Side-chain swaps in an antibody against an actinomycete kinase

The target was 4-diphosphocytidyl-2-C-methyl-D-erythritol kinase from Actinomycetes, possibly a single domain of it. Its site was largely helical, mixing aromatic and aliphatic side chains with charged and polar ones.

Target sequence: MSEAKNSTPSDRDVLDGTGRHPDEWFAFLDIAGASKWQHPQIVGWFATNADHLSNDWAESLAVRYEAARGMTVSE

Starting antibody Fv: VH: QVQLVQSGAEVKKPGASVKVSCKASGYTFTLDLLNWMRQAPGQGLEWMGWILLFIGDPTYADKFQGRVTFTLDTSISTAYMELSRLRSDDTAVYYCARYDFKSDELKEYWGQGTLVTVSS VL: DVVMTQSPLSLPVTLGQPASISCRSSQSVQDDGGYDFLHWYLQKPGQSPQLLIYLASNRESGVPDRFSGSGSGTDFTLKISRVEAEDVGVYYCMQNLQEPYTFGQGTKLEIK

All structures and binding outcomes here were computational estimates, and none was measured. Numbering is sequential along each chain. Antibody residues are marked VH or VL, and unmarked residues belong to the target.

The first mutant, VH L31D, ranked worse than the starting design. The leucine, in CDR-H1, had rested against Thr48, whereas the mutant could not be placed reliably on the target. Aspartate is costly to strip of water and probably made a poor substitute in a nonpolar contact.

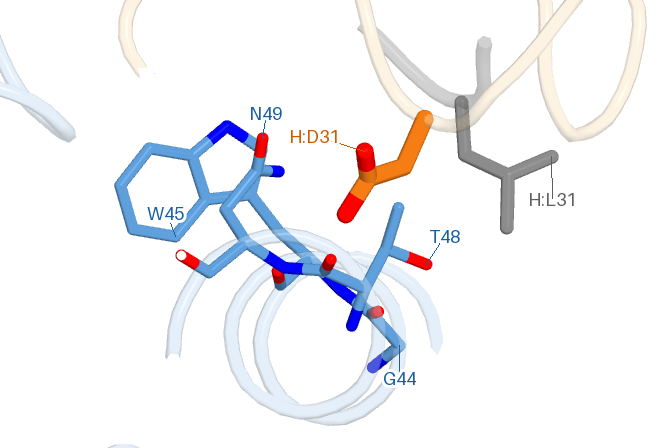
VH L31D is overlaid on the earlier pose near Gly44, Trp45, Thr48 and Asn49, with the old side chain gray, the new one orange and target residues blue. Throughout, dashed lines are the polar contacts of just the one model drawn; a bond that most other predictions lack is treated as absent in the text.

VH K102G was predicted to destabilize the complex. This CDR-H3 lysine had formed a salt bridge with Asp51 and a hydrogen bond to the Thr48 backbone. Glycine has no side chain to supply either, which may explain why no dependable pose emerged.

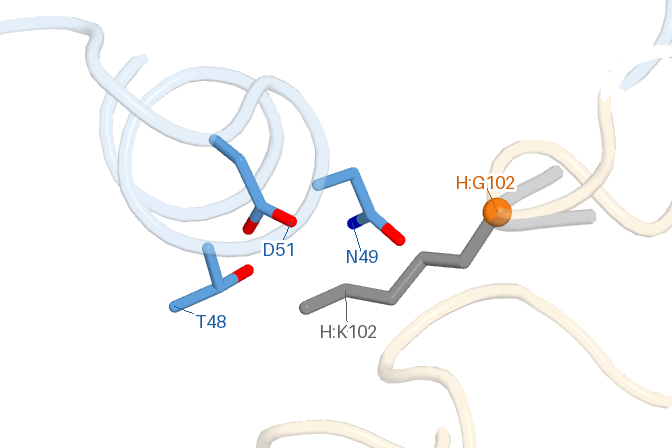
VH K102G is shown with Thr48, Asn49 and Asp51.

VH L33F ranked lower than the start. The leucine had packed against Ala32, and with phenylalanine the binding mode became uncertain. Both residues are hydrophobic, so the likely difficulty was the size or shape of the ring.

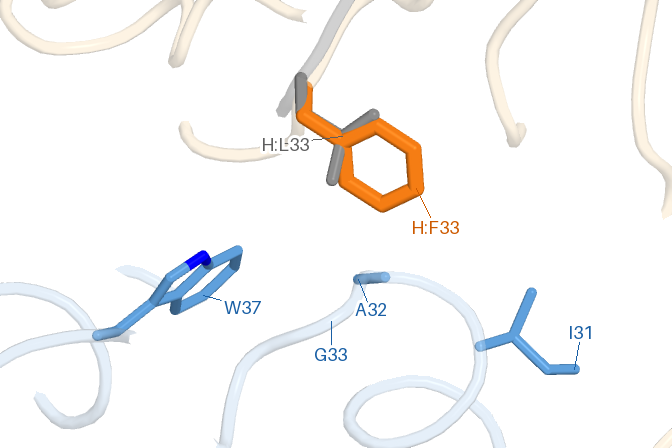
VH L33F appears beside the target's Ile31, Ala32, Gly33 and Trp37.

The double mutant VH D104A + VL Y35F ranked about level with the start and was not kept. Alanine, like the aspartate before it, only grazed Arg20. The VL ring moved from Ala27 to Asp23, and VL Leu55 lost contact with the target's Ile31. Removing the charge and the hydroxyl together brought no evident benefit.

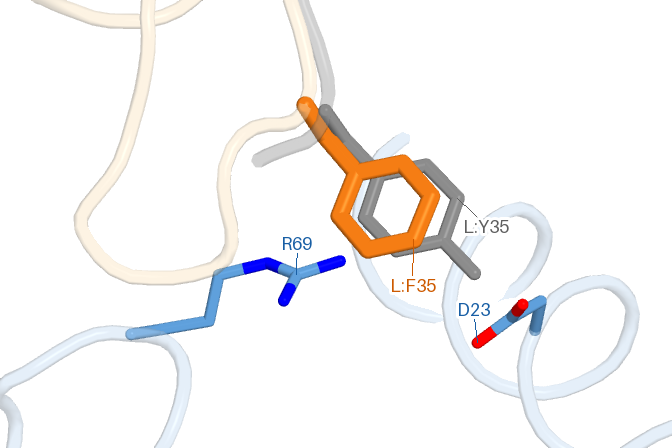
VL Y35F is shown near Asp23 and Arg69, with the old binder overlaid on the new pose.

VH F101S ranked worse. The phenylalanine had reached from CDR-H3 into a hydrophobic patch formed by the target's Phe28, Ile31, Ala32 and Trp45. Small, polar serine presumably could not cover that surface, and the mutant had no convincing placement.

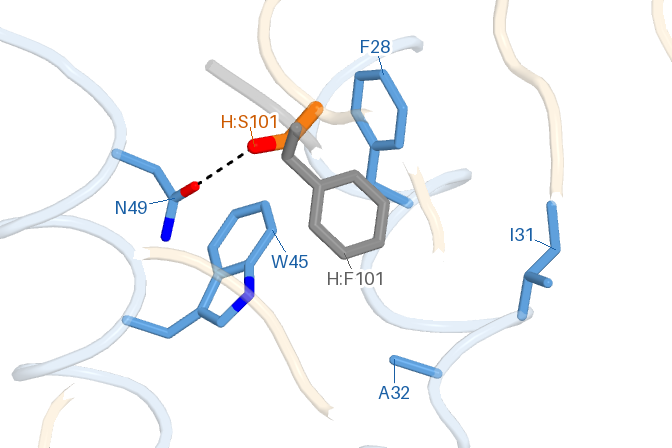
VH F101S is drawn with the target's Phe28, Ile31, Ala32, Trp45 and Asn49.

VH W50I left the ranking essentially unchanged, so the start remained the best design so far. Tryptophan had lain against Trp37, while isoleucine merely brushed Ala32 in a shifted pose. VH Phe54 gained Gly44 and Thr48, and VH Leu106 gained Phe28, but VH Leu31 left Thr48 and VH Phe101 left the target's Ile31 and Ala32. These changes apparently offset one another.

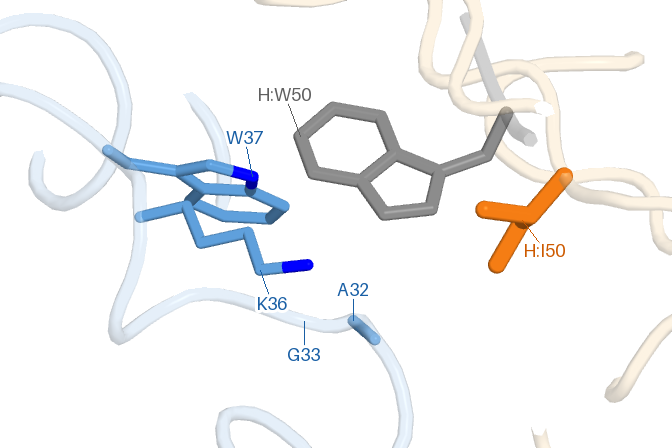
VH W50I is shown beside Ala32, Gly33, Lys36 and Trp37.

VH L31I + VL D31N ranked better and became the best design so far. Where leucine had touched Thr48, isoleucine packed against Trp37, Gln41 and Trp45, and its backbone hydrogen-bonded to Trp37. The VL aspartate had paired with Arg69 but also sat near the like charge of Asp30. Neutral asparagine gave up both interactions and only skimmed those residues and Ala27. Better packing, relief of repulsion or both could account for the gain.

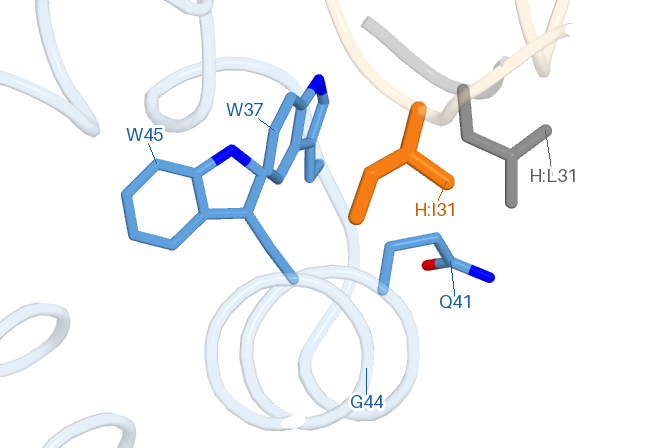
VH L31I appears with Trp37, Gln41, Gly44 and Trp45, the old binder overlaid on the new pose.

Adding VH S103G made no appreciable difference to the rank, and it was set aside. Serine had contacted Trp25 and Asp51, with its backbone bonded to Arg20 and the Asn49 backbone. Glycine kept only a faint contact with Arg20, although a hydrogen bond gained between VH Lys102 and the Thr48 backbone may have compensated.

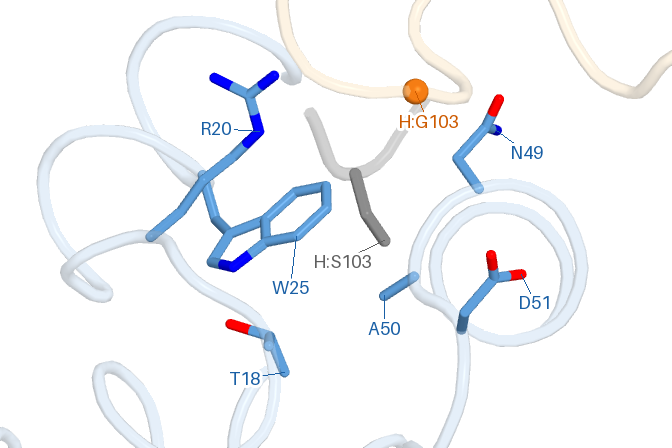
VH S103G is shown with Arg20, Trp25, Asn49 and Asp51.

VH D104G was predicted to stabilize the complex and was carried forward. Aspartate had scarcely reached Arg20, but the glycine backbone hydrogen-bonded to both Arg20 and the Asn49 backbone. Neighboring VH Ser103 gave up its own bond to Asn49 and its packing on Asp51. Since alanine had brought no gain in an earlier double mutant, glycine's conformational freedom probably mattered more than the loss of charge.

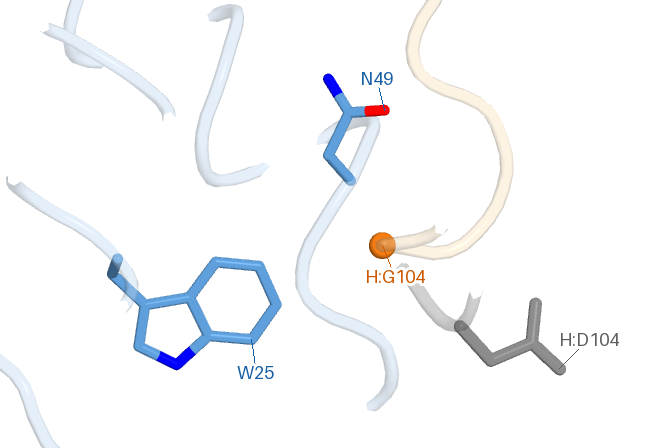
VH D104G is drawn near Trp25 and Asn49, with the old binder overlaid on the new pose.

VH I31V + VH L52Y ranked lower than the best design so far. Valine preserved isoleucine's packing on Trp37 and Gln41, and tyrosine preserved leucine's on Lys36 and Trp37, each adding a hydrogen bond. Elsewhere, despite some new packing, VH Phe54 lost Trp37, VH Phe101 lost the target's Ile31, and VH Gly104 lost its bond to Asn49. The cost may have lain in these indirect changes, which could not be assigned to either swap.

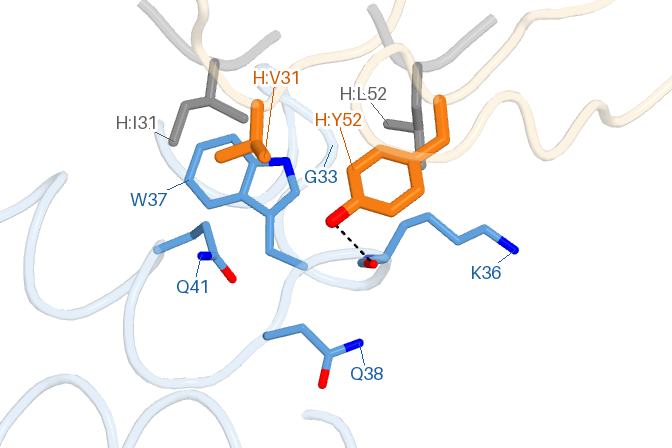
VH I31V + VH L52Y is shown with Gly33, Lys36, Trp37 and Gln41.

VH I31R + VH G104Y was predicted to destabilize the complex. Arginine lay against Gly44 and Trp45 instead of Trp37 and Gln41. Tyrosine packed on Thr18 and Gly19 but lacked glycine's backbone bonds to Arg20 and Asn49. New hydrogen bonds from VH Thr59, VH Lys102 and VH Ser103 apparently did not make up the difference.

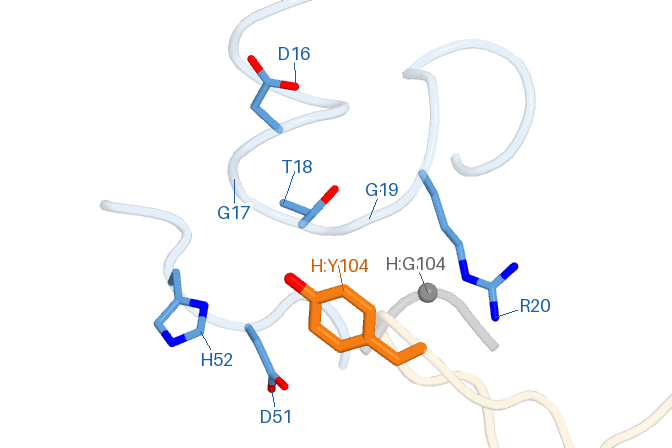
VH G104Y appears near Thr18, Gly19, Arg20 and Asp51, the old binder overlaid on the new pose.

The mutant VH L33H + VH F54V ranked worse. Histidine kept leucine's contact with Ala32 and bonded to the target backbone at Ile31 and Ala32, while valine found no lasting partner where phenylalanine had met Trp37. Either burying a polar ring or losing aromatic packing could have outweighed the added bonds.

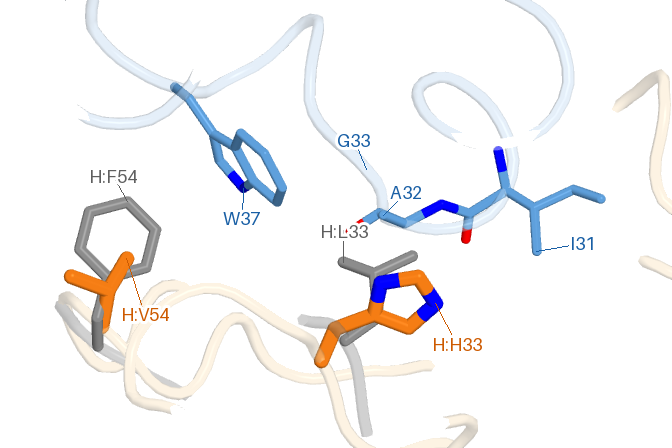
VH L33H + VH F54V is drawn with the target's Ile31, Ala32, Gly33 and Trp37.

With VH G104F + VH L106Y, the design ranked lower. Tyrosine settled against Phe28, whereas leucine had hardly reached the target's Ile31. Phenylalanine exchanged glycine's backbone bonds for packing on Thr18 and Gly19, as tyrosine had at that position. The repetition suggested that a ring there was unfavorable, though neither was tested alone.

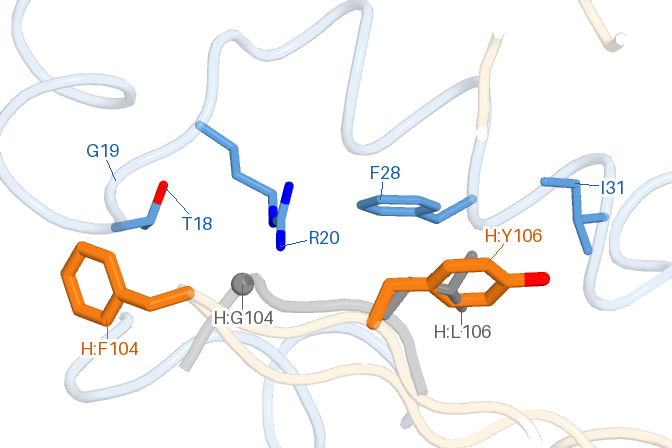
VH G104F + VH L106Y is shown near Thr18, Gly19, Arg20 and Phe28, with the old binder overlaid on the new pose.

VL F37M ranked worse. The CDR-L1 phenylalanine had spanned the target's Ala27, Asp30 and Ile31, and methionine no longer reached Ala27. VL His39 and VL Leu55 picked up contacts nearby, but VH Gly104 lost its bond to Asn49. A rigid ring probably fitted this helical face better than a flexible chain.

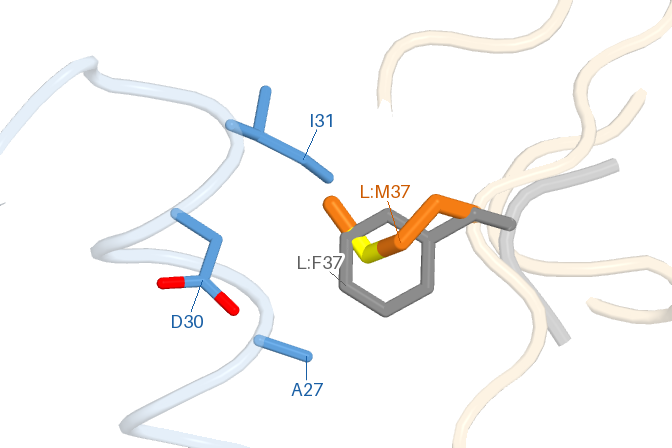
VL F37M appears beside the target's Ala27, Asp30 and Ile31.

VH S103G + VL N96L ranked higher, and both swaps were kept. Serine by now only brushed Asn49 and Asp51, and glycine formed a backbone-to-backbone bond with Asn49. In CDR-L3, leucine packed on the target's Ile31, which asparagine had only grazed, and VH Leu106 joined it. Leucine plausibly suited that nonpolar surface, but it could not take sole credit, because the earlier neutral result for VH S103G predated VH Gly104.

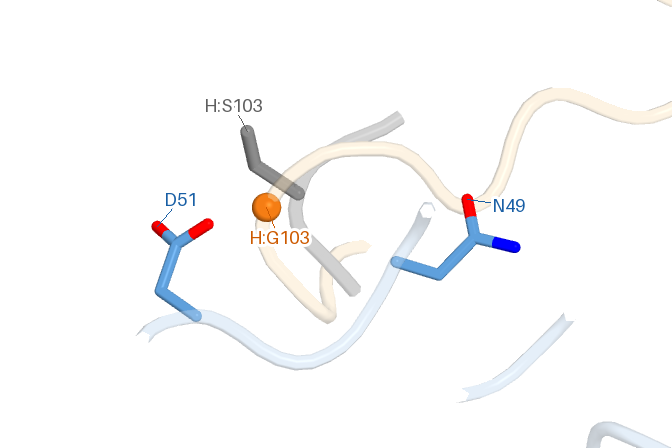
VH S103G is shown with Asn49 and Asp51.

VL Y35I was predicted to stabilize the complex and was retained. Isoleucine touched Asp23, Glu24 and Ala27 just as tyrosine had, so the local contacts did not explain the gain. Elsewhere, VL Leu55 left the target's Ile31, while the framework residue VL Tyr54 gained a hydrogen bond to Arg20 that may have helped.

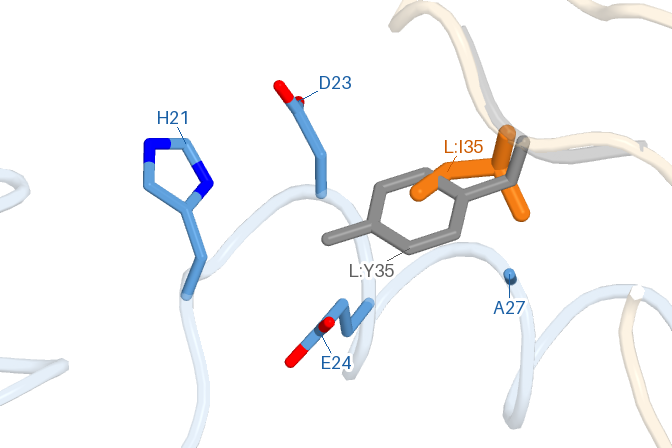
VL Y35I is drawn with His21, Asp23, Glu24 and Ala27.

The best design overall combined VH L31I + S103G + D104G with VL D31N + Y35I + N96L. It ranked far better than the start, and its interface was predicted with confidence.

Final sequence: VH: QVQLVQSGAEVKKPGASVKVSCKASGYTFTIDLLNWMRQAPGQGLEWMGWILLFIGDPTYADKFQGRVTFTLDTSISTAYMELSRLRSDDTAVYYCARYDFKGGELKEYWGQGTLVTVSS VL: DVVMTQSPLSLPVTLGQPASISCRSSQSVQNDGGIDFLHWYLQKPGQSPQLLIYLASNRESGVPDRFSGSGSGTDFTLKISRVEAEDVGVYYCMQLLQEPYTFGQGTKLEIK

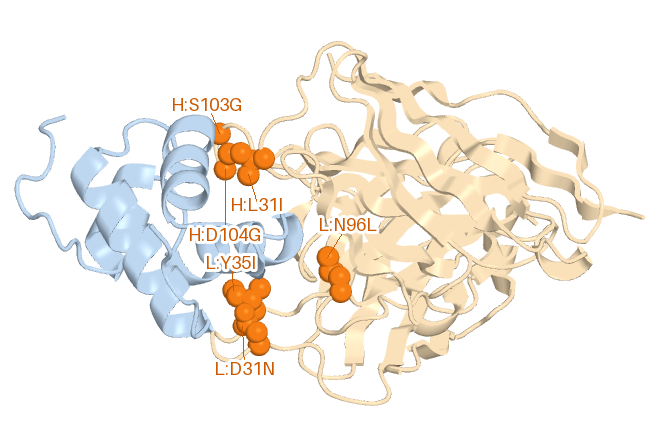
The final complex is shown with the target pale blue, the antibody pale orange and side chains that differ from the start as orange spheres.

For this target, the predictions favored hydrophobic cover over Phe28, Ile31, Ala32 and Trp45. That meant an aromatic ring at VH 101, supported by phenylalanine at VL 37 and leucines at VH 33, VH 106 and VL 96. Around Trp37 and Gln41 they favored the nonpolar set of VH Ile31, VH Leu52 and VH Phe54, while VH 50 tolerated a smaller residue. Isoleucine was preferred at VL 35, and the best design had a neutral VL 31.

Along the polar stretch of Arg20, Thr48 and Asn49, the predictions favored VH Lys102 followed by two glycines that bonded through their backbones. The features to avoid were charge at VH 31, rings at VH 33 or VH 104, and truncation of VH 101 or VH 102, with the caution that several of these swaps were seen only in pairs.